# An antibody Fv against a Bacillus amino acid decarboxylase

The target is an amino acid decarboxylase from an unclassified Bacillus, possibly a single domain of it.

Target sequence: MFQAKQEGVRMIIDVREMVKRGMHPRKEIIDCIHQAVKGTIFEIHLPHPGQPLISAIEQLGLDCVINELGPDHFRLLTLKME

Starting Fv, with the heavy chain (HC) and light chain (LC) each numbered sequentially: VH: QVQLQESGPGLVAPSQSLSITCTVSGFSLSRSAINWVRQPPGKGLEWLGMIASSGRTYYNSALKSRLSISKDNSKSQVFLKMNSLHTDDTARYYCARVKEFSSDYWGQGTTLTVSS VL: DIVLTQSPASLSASVGETVTITCRASGNDGDYYAWYQQKQGKSPQLLVYYDGKLADGVPSRFSGSGSGTQYSLKINSLQPDDFGSYYCQHYYDGPQTFGGGTKLEIK

Modelled complex:
């Protein structure tokens, strides 16, 4: 589905190409966050501001922050607190 | 121990506004989302809206023009405001903590009666 | 907006029986769901959440199952304390909704 890279406590997920091709990996990302150990930091790269994913992460009960890093490049950060 | 407690005016006249306060303890509002849900007498549950930990709000589309949800993290309080009340707004109003796409802890609810 | 059709609206059963309550969503499939129990005069209590997990303290005779737009709550070996109302909830790409409820009464 998507490629994920773990670097210590950080899990890096880049779905920019998948989303540009019309794929919607929101459920897979949410399930990955849900299954992760407490303390994992998710860094998710998106081609747009990611409002549907932000909403789903908030419904999971987590906080998140998103920043624009450049054209068609946004980074969402969330911490698995529990 | 997680607790939520609603408090409101009990009785309000039609066309006026409702304000209900949800006071929470045992968890931090700065890291948690809160749902608002109501239940008319003898009827089912109706989702009103949610306020996320960030302060972002989401509303039931049928009620959105009359609803406002806000919070004060330092007071551990969430506020529900509803304008232009009608008798159909008579219900028990609940706040509940959001976790994993569900509401895991609920307040006991507070009853609002809208009557002239 | 998504409609949740919960059935049956009411059900009579005896202690010891097994019952199943169903919930069908009008759209959006395969995401997350919950089931709540509400005893008369009390607040709702979470039974099942996420993809069918049991909430803490819920007896294993309760189980959630299903996928897509249809899912169910099964209660094996009904106990006197199980009588009350049950509500489903389903998350979509937008507002949450509740089913219309099922009242489970003692026969």
């Amino acid at each position: 589905m998507f490629q994920a890279k773990q670097e210590g406590v950080r899990m890096i997920i880049d779905v920019r190409e998948m989303v540009k091709r019309g794929m919607h990996p929101r459920k897979e990302i949410i399930d990955c966050i849900h299954q992760a150990v407490k303390g994992t930091i998710f860094e998710i790269h998106l081609p747009h501001p990611g409002q549907p994913l932000i909403s789903a992460i908030e419904q999971l009960g987590l906080d998140c922050v998103i920043n624009e890093l450049g054209p068609d490049h946004f980074r969402l950060l969330t911490l698995k607190m529990e | 121990q997680v607790q939520l407690q609603e408090s409101g005016p009990g009785l309000v006249a039609p066309s006026q506004s409702l304000s209900i306060t949800c006071t929470v303890s045992g968890f931090s509002l700065s890291r948690s989302a809160i749902n608002w849900v109501r239940q008319p007498p003898g009827k089912g549950l109706e989702w009103l809206g949610m306020i996320a930990s960030s302060g972002r709000t989401y509303y039931n589309s049928a009620l959105k023009s009359r609803l406002s949800i806000s919070k004060d993290n330092s007071k551990s309080q969430v506020f529900l405001k509803m304008n232009s009340l009608h008798t159909d707004d008579t219900a028990r109003y609940y706040c509940a903590r959001v976790k994993e796409f569900s509401s895991d802890y609920w307040g006991q609810g507070t009853t609002l009666t809208v009557s002239s | 907006d998504i409609v949740l059709t919960q059935s049956p609206a009411s059900l009579s059963a005896s202690v010891g029986e097994t019952v199943t309550i169903t919930c069908r969503a009008s759209g959006n499939d395969g995401d997350y769901y919950a089931w709540y129990q509400q005893k008369q005069g009390k607040s709702p209590q979470l039974l099942v959440y996420y993809d069918g997990k049991l909430a803490d303290g819920v007896p294993s005779r309760f189980s959630g199952s299903g996928s897509g737009t249809q899912y169910s709550l099964k209660i094996n070996s009904l106990q006197p304390d199980d009588f009350g109302s049950y509500y489903c909830q389903h998350y979509y790409d937008g507002p949450q909704t509740f089913g219309g409820g099922t009242k489970l009464e003692i026969k």

Every structure and binding outcome described here is a computational prediction, not a measurement.

## The helical surface around target I30, H34 and L60

The first variant is HC F101->H + LC Y50->G. HC F101, in CDR-H3, lies against the target's I30, A56, Q59 and L60, while LC Y50, in CDR-L2, hydrogen-bonds to target D31 and covers H34 and L60. Predicted affinity decreases sharply from the baseline, here the starting design. No reliable complex emerges, plausibly because a largely nonpolar patch loses one ring and receives a more polar version of the other.

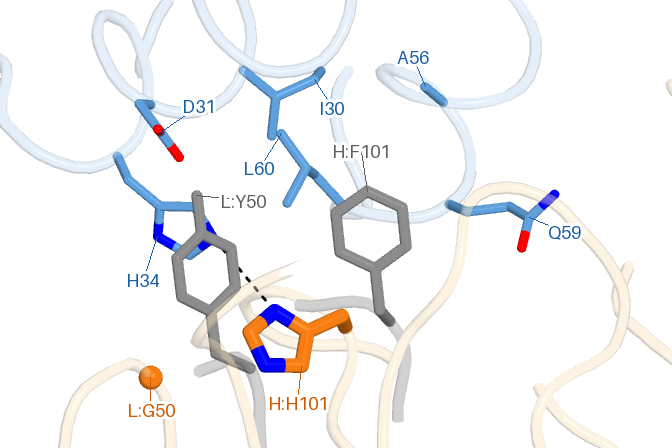
HC F101->H + LC Y50->G near target I30, D31, H34 and L60, with old side chains gray, new ones orange and target residues blue. Each close-up shows one of several predicted models, with close polar atoms joined by dashes; a bond that most other predictions lack is treated as absent in the text.

HC F101->M + LC Y32->E replaces the same phenylalanine and a CDR-L1 tyrosine that touches target I30 and bonds to D31. The pair is predicted to be severely damaging, and the binding mode is again uncertain. Methionine lacks a flat face, and glutamate may be repelled by target D31.

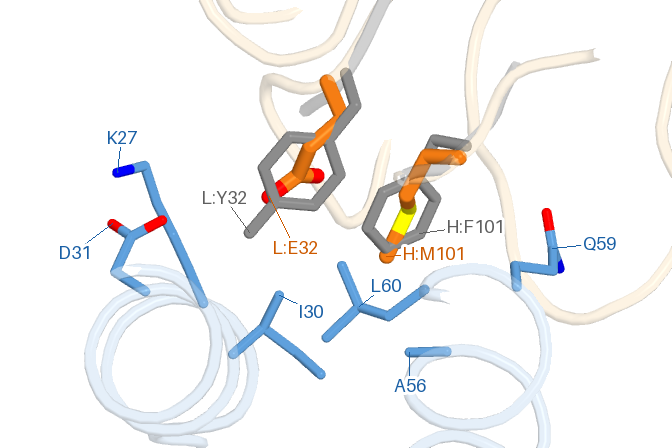
HC F101->M + LC Y32->E beside target I30, D31, Q59 and L60.

In LC Y50->N + LC K53->Q, both substitutions remove CDR-L2 side chains that rest on target H34. Predicted affinity decreases steeply. LC N50 bonds to H34 but misses D31 and L60, and LC Q53 finds no lasting partner. HC F101 also loses its backbone bond to target Q59, suggesting that the disturbance spreads.

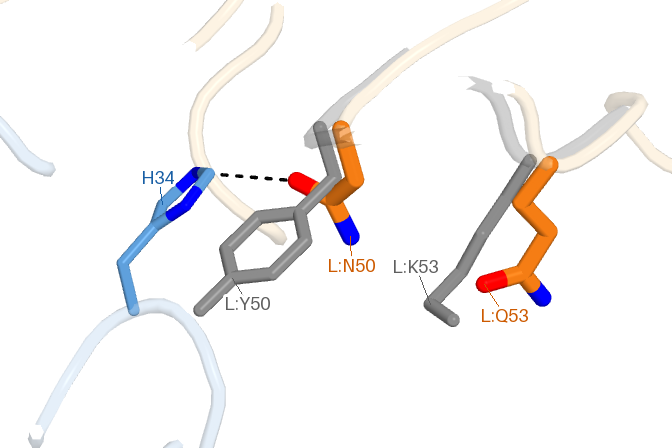
LC Y50->N + LC K53->Q at target H34, with the old binder overlaid on the new pose.

HC F101->I + LC D93->N alters the ring over target I30 and L60, along with a CDR-L3 aspartate that forms a salt bridge with target R26. This is predicted to be highly damaging. Without a trustworthy structure, the effects of shape and charge cannot be separated.

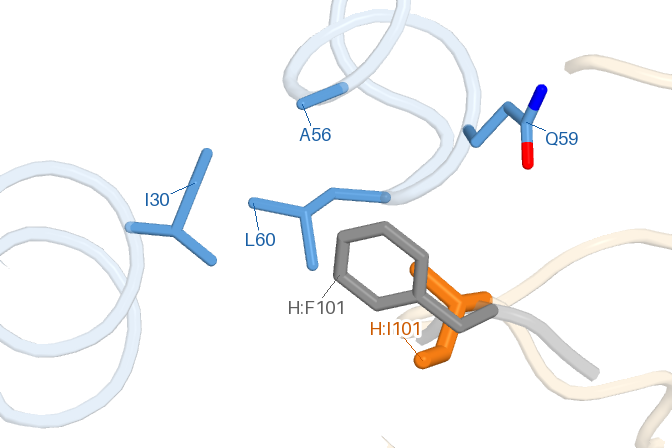
HC F101->I among target I30, A56, Q59 and L60.

HC R31->K + LC Y50->L combines a change in CDR-H1, where the arginine grazes target G61 and M81, with replacement of the tyrosine spanning D31, H34 and L60. A large decrease in predicted affinity follows. HC K31 only brushes G61, and LC L50 retains just H34, so hydrophobicity alone seems a poor substitute for tyrosine's reach and hydroxyl.

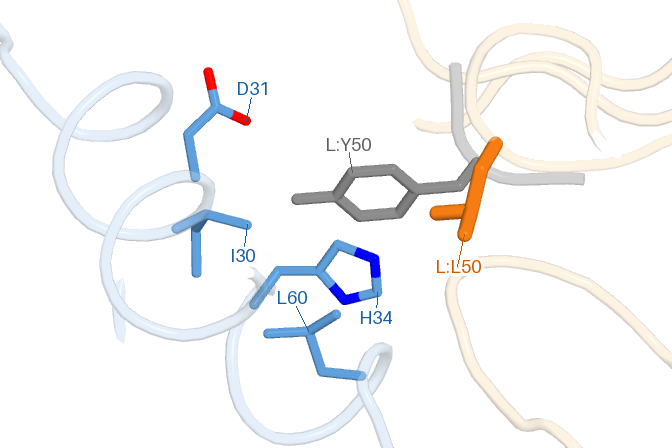
LC Y50->L near target I30, D31, H34 and L60.

## The heavy-chain loops beside target H34 and D63

The next variant is HC E100->N + LC P95->Q. The CDR-H3 glutamate hydrogen-bonds to target H34, leans on H34 and L60, and pairs with the L60 backbone; the CDR-L3 proline has no persistent contact. The combination is predicted to be strongly advantageous and becomes the baseline.

HC N100 keeps both hydrogen bonds and adds a backbone bond to target Q59. HC M50 and HC R56 settle against target E58, and HC Y58 bonds to S55, although the salt bridge from LC D93 to R26 disappears. A shorter, neutral side chain may seat the loop better on this acidic surface. LC Q95 makes no steady contact, but removing proline could relax its loop, so neither substitution can claim the gain alone.

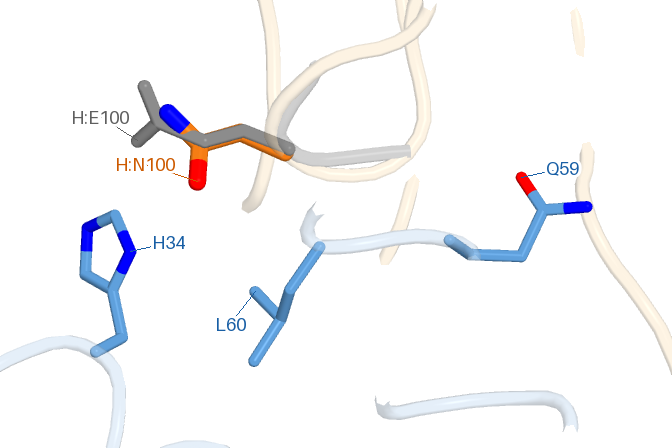
HC E100->N beside target H34, Q59 and L60.

HC S30->G + HC S53->Y changes a noncontacting CDR-H1 serine and a CDR-H2 serine that skims target L62 and D63. Predicted affinity decreases. HC Y53 now presses against both residues and HC G30 touches nothing, so the contacts do not explain the loss.

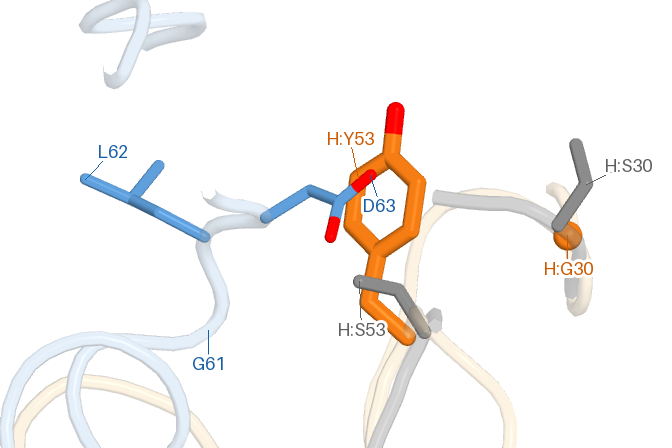
HC S30->G + HC S53->Y near target G61, L62 and D63.

## The helix bearing target E58 and Q59

HC M50->R + LC D31->Y replaces a CDR-H2 methionine lying over target E58 and Q59 and a CDR-L1 aspartate next to target K27. The result is predicted to be very damaging. LC Y31 still meets K27, but HC R50 forms no salt bridge with E58 and hardly reaches Q59, while HC N100 loses its backbone bond to L60. Arginine may be difficult to accommodate here despite the nearby acid.

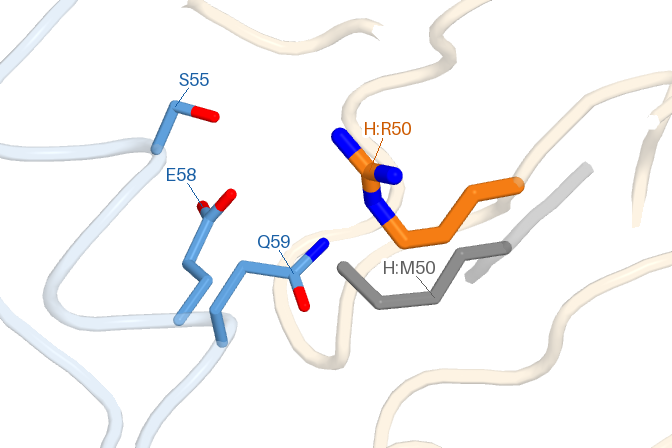
HC M50->R near target S55, E58 and Q59.

HC Y58->F + LC Y91->F removes two hydroxyls. The first tyrosine, in CDR-H2, bonds to target S55 and E58; the second, in CDR-L3, rests against Q59. Predicted affinity decreases greatly. LC F91 stays on Q59, but HC F58 keeps only its packing against S55, and the bonds from HC N100 and LC Q96 to Q59 vanish. The missing hydroxyl at target E58 is a likely contributor.

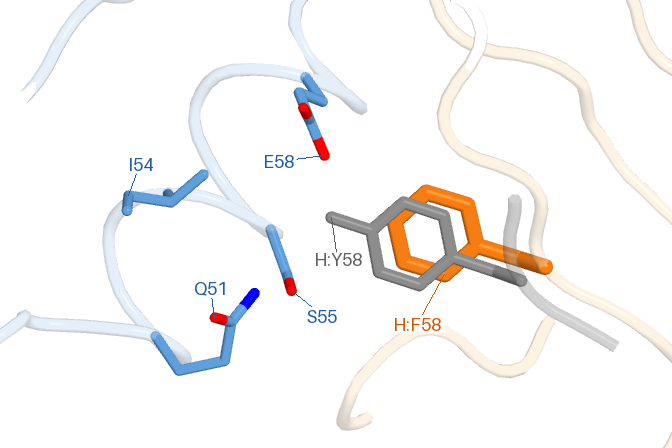
HC Y58->F beside target Q51, I54, S55 and E58.

LC Y32->G + LC Y91->F repeats that CDR-L3 substitution while removing the side chain that meets target I30 and D31. This variant is predicted to be tolerated, with affinity about unchanged, and the baseline stays. LC G32 loses contact, though LC Y50 gains a bond to the target D31 backbone and may compensate. The same bonds to Q59 disappear as before, which points toward HC Y58->F as the costlier part of the previous variant.

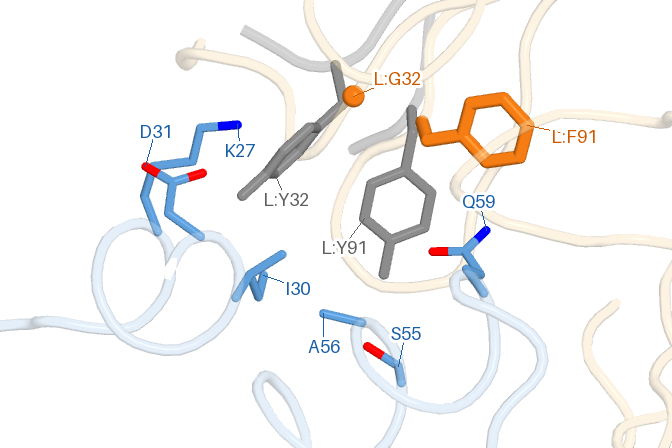
LC Y32->G + LC Y91->F near target I30, D31, A56 and Q59.

HC S53->A + HC N100->G trims the serine near target L62 and D63 and the asparagine bonded to H34, Q59 and L60. The change is predicted to be damaging. HC A53 touches D63, but HC G100 retains only the backbone bond to L60. Glycine cannot offer H34 a side-chain partner and may leave the loop too mobile.

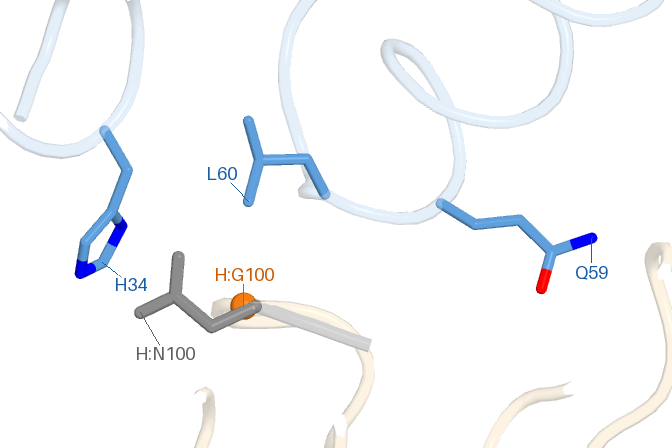
HC N100->G beside target H34, Q59 and L60.

## The aromatic residues around target I30

HC F101->I + LC Y32->F revisits the two rings on target I30, the second of which also bonds to D31. Predicted affinity decreases substantially. LC F32 meets K27 and I30 without that bond, while HC I101 holds Q59 and L60 but loses I30 and A56. Branched isoleucine apparently cannot span the whole patch.

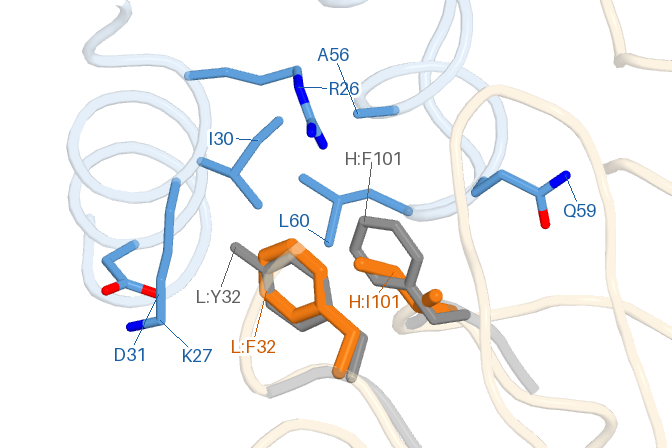
HC F101->I + LC Y32->F among target K27, I30, D31, A56, Q59 and L60.

HC S54->N + LC Y32->F affects a CDR-H2 serine hydrogen-bonded to target E58, plus the tyrosine bonded to D31. Together they are predicted to be damaging. LC F32 again meets K27 and I30, HC N54 merely brushes E58 and D63, and HC M50 slips off E58 and Q59. Since a variant lacking the LC Y32 side chain is tolerated, the disruption around E58 is the likelier cause.

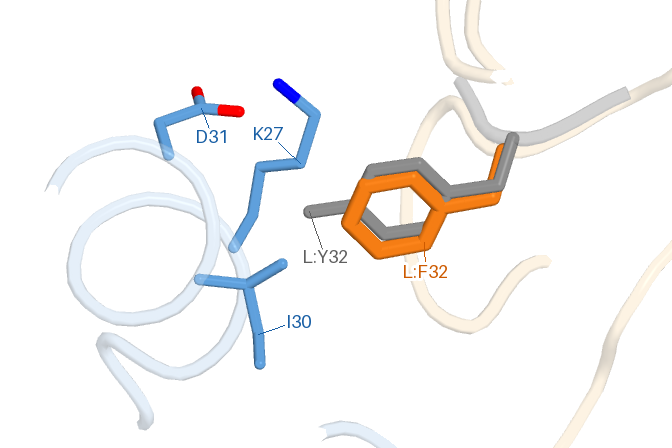
LC Y32->F near target K27, I30 and D31.

With HC F101->L + LC Y91->V, aliphatic side chains replace two rings that flank target Q59. Predicted affinity decreases. HC L101, like isoleucine, keeps Q59 and L60 but misses I30 and A56, and LC V91 scarcely reaches Q59. Both probably leave space unfilled.

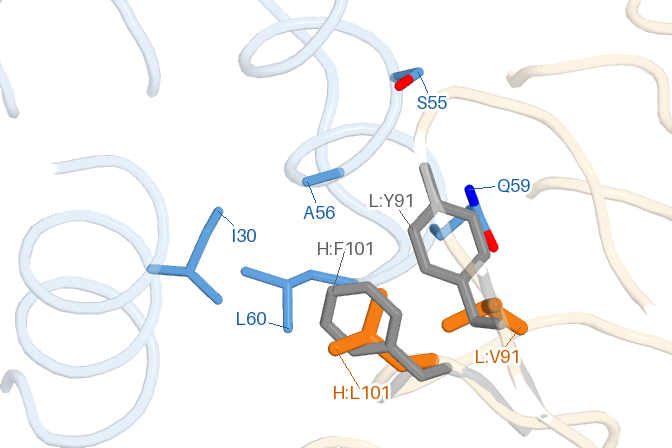
HC F101->L + LC Y91->V near target I30, A56, Q59 and L60.

HC R31->L + LC Y50->L changes an arginine that lies on target M81 in this baseline and the tyrosine now engaging I30, D31 and H34. The pairing is predicted to be severely damaging. HC L31 has only faint contact with G61 and M81, and LC L50 again keeps just H34, presumably lacking the length to bridge these helical turns.

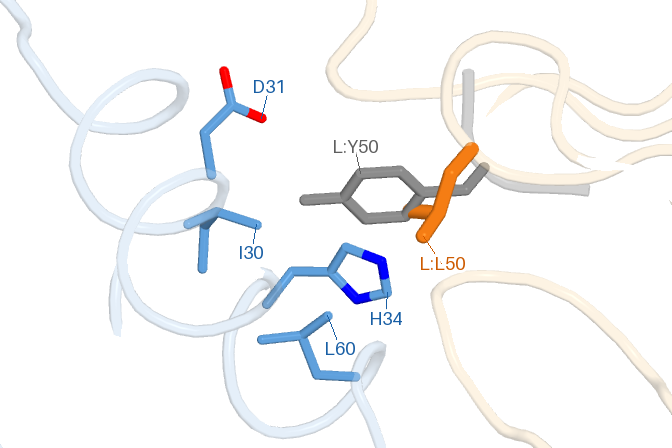
HC R31->L + LC Y50->L, showing the light-chain site near target I30, D31, H34 and L60.

LC Y50->L + LC Q96->K couples the same tyrosine replacement with a change to the CDR-L3 glutamine bonded to target Q59. Predicted affinity decreases, though less steeply. LC K96 preserves the bond, whereas LC L50 once more gives up I30 and D31. Losses with different partner substitutions implicate the leucine.

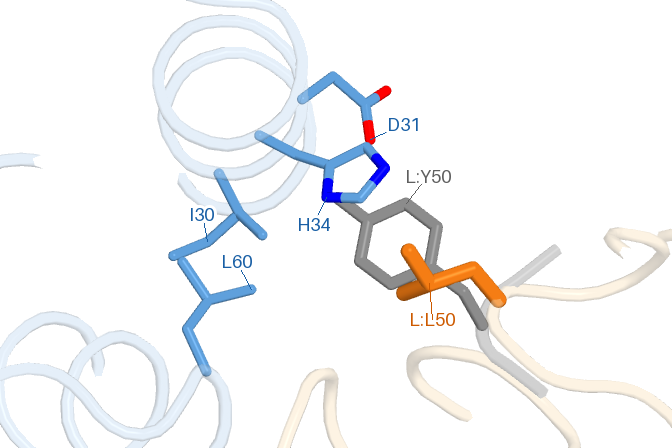
LC Y50->L beside target I30, D31, H34 and L60.

## The loop after target L60 and the CDR-L3 contacts

HC S53->I + LC Y91->M replaces the serine at the fringe of target L62 and D63 and the tyrosine against Q59. This variant is predicted to be advantageous and becomes the baseline.

HC I53 nestles against L62 and D63, and LC M91 maintains contact with Q59. LC Y92 and LC D93 gain bonds to target R26 and S55 respectively, and LC Y50 reaches L60. Meanwhile HC Y58 releases S55, and HC N100 and LC Q96 release Q59. Tyrosine at HC 53 touches the same residues in a variant of lower predicted affinity, so any benefit may lie in isoleucine's compact shape or in flexible methionine letting CDR-L3 resettle.

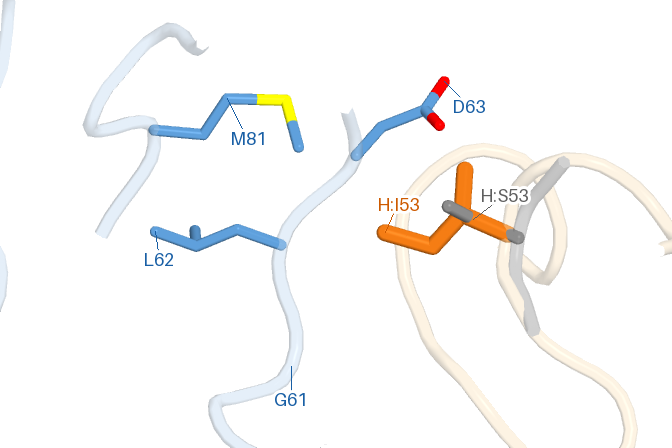
HC S53->I near target G61, L62, D63 and M81.

HC K99->L + LC G94->K alters a CDR-H3 lysine lightly touching target Q59, L60 and E82 and a CDR-L3 glycine close to S55 and Q59. Predicted affinity decreases sharply. Both new side chains remain marginal contacts, yet HC M50 and HC S54 lose their hold on target E58, and LC Y50 leaves I30. Altered loop geometry, or the loss of a positive charge near E82, could be responsible.

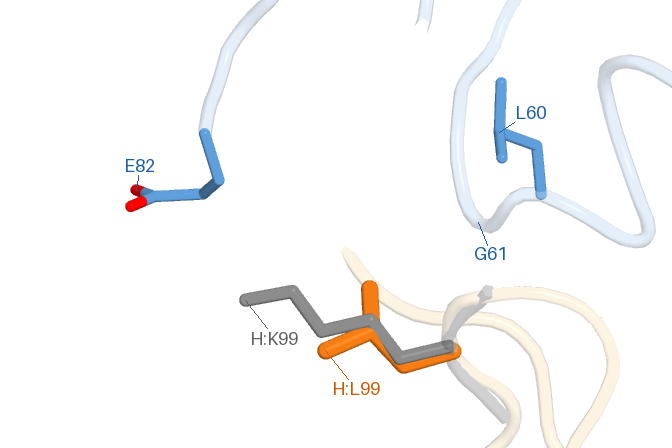
HC K99->L near target L60, G61 and E82.

## The assembled interface

The best design carries HC S53->I + HC E100->N + LC Y91->M + LC P95->Q. Its interface is confidently modelled, and its predicted affinity is far above that of the start.

Final sequence: VH: QVQLQESGPGLVAPSQSLSITCTVSGFSLSRSAINWVRQPPGKGLEWLGMIAISGRTYYNSALKSRLSISKDNSKSQVFLKMNSLHTDDTARYYCARVKNFSSDYWGQGTTLTVSS VL: DIVLTQSPASLSASVGETVTITCRASGNDGDYYAWYQQKQGKSPQLLVYYDGKLADGVPSRFSGSGSGTQYSLKINSLQPDDFGSYYCQHMYDGQQTFGGGTKLEIK

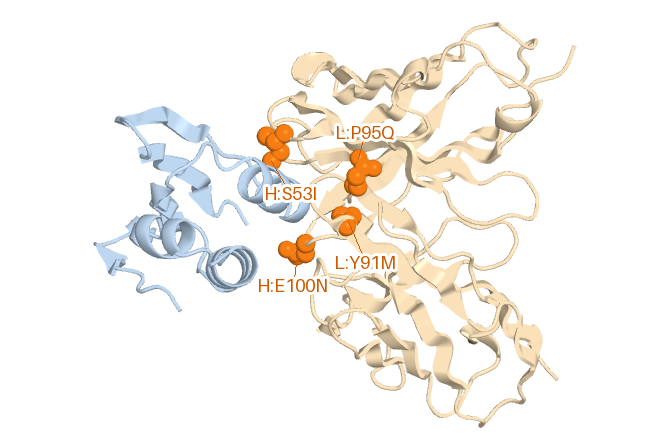
The final complex, with the target pale blue, the binder pale orange and side chains that differ from the start as orange spheres.

The predictions favor aromatic coverage of the target's helical surface: phenylalanine at HC 101 across I30, A56, Q59 and L60, and tyrosine at LC 50 over I30, H34 and L60, with its hydroxyl on D31. Target E58 is best served by the hydroxyls of HC S54 and HC Y58, the charge of HC R56 and the packing of HC M50. A neutral amide at HC 100 suits target H34, while the CDR-H3 backbone pairs with Q59 and L60. Isoleucine at HC 53, methionine at LC 91 and glutamine at LC 95 are also favored, although each is supported only as part of a pair.

LC 32 appears more forgiving, and the salt bridge to target R26 seems dispensable. The models argue against smaller or aliphatic replacements for HC F101 and LC Y50, removal of the hydroxyls around target E58, arginine at HC 50, and changing HC K99 and LC G94 together, however slight their direct contacts look.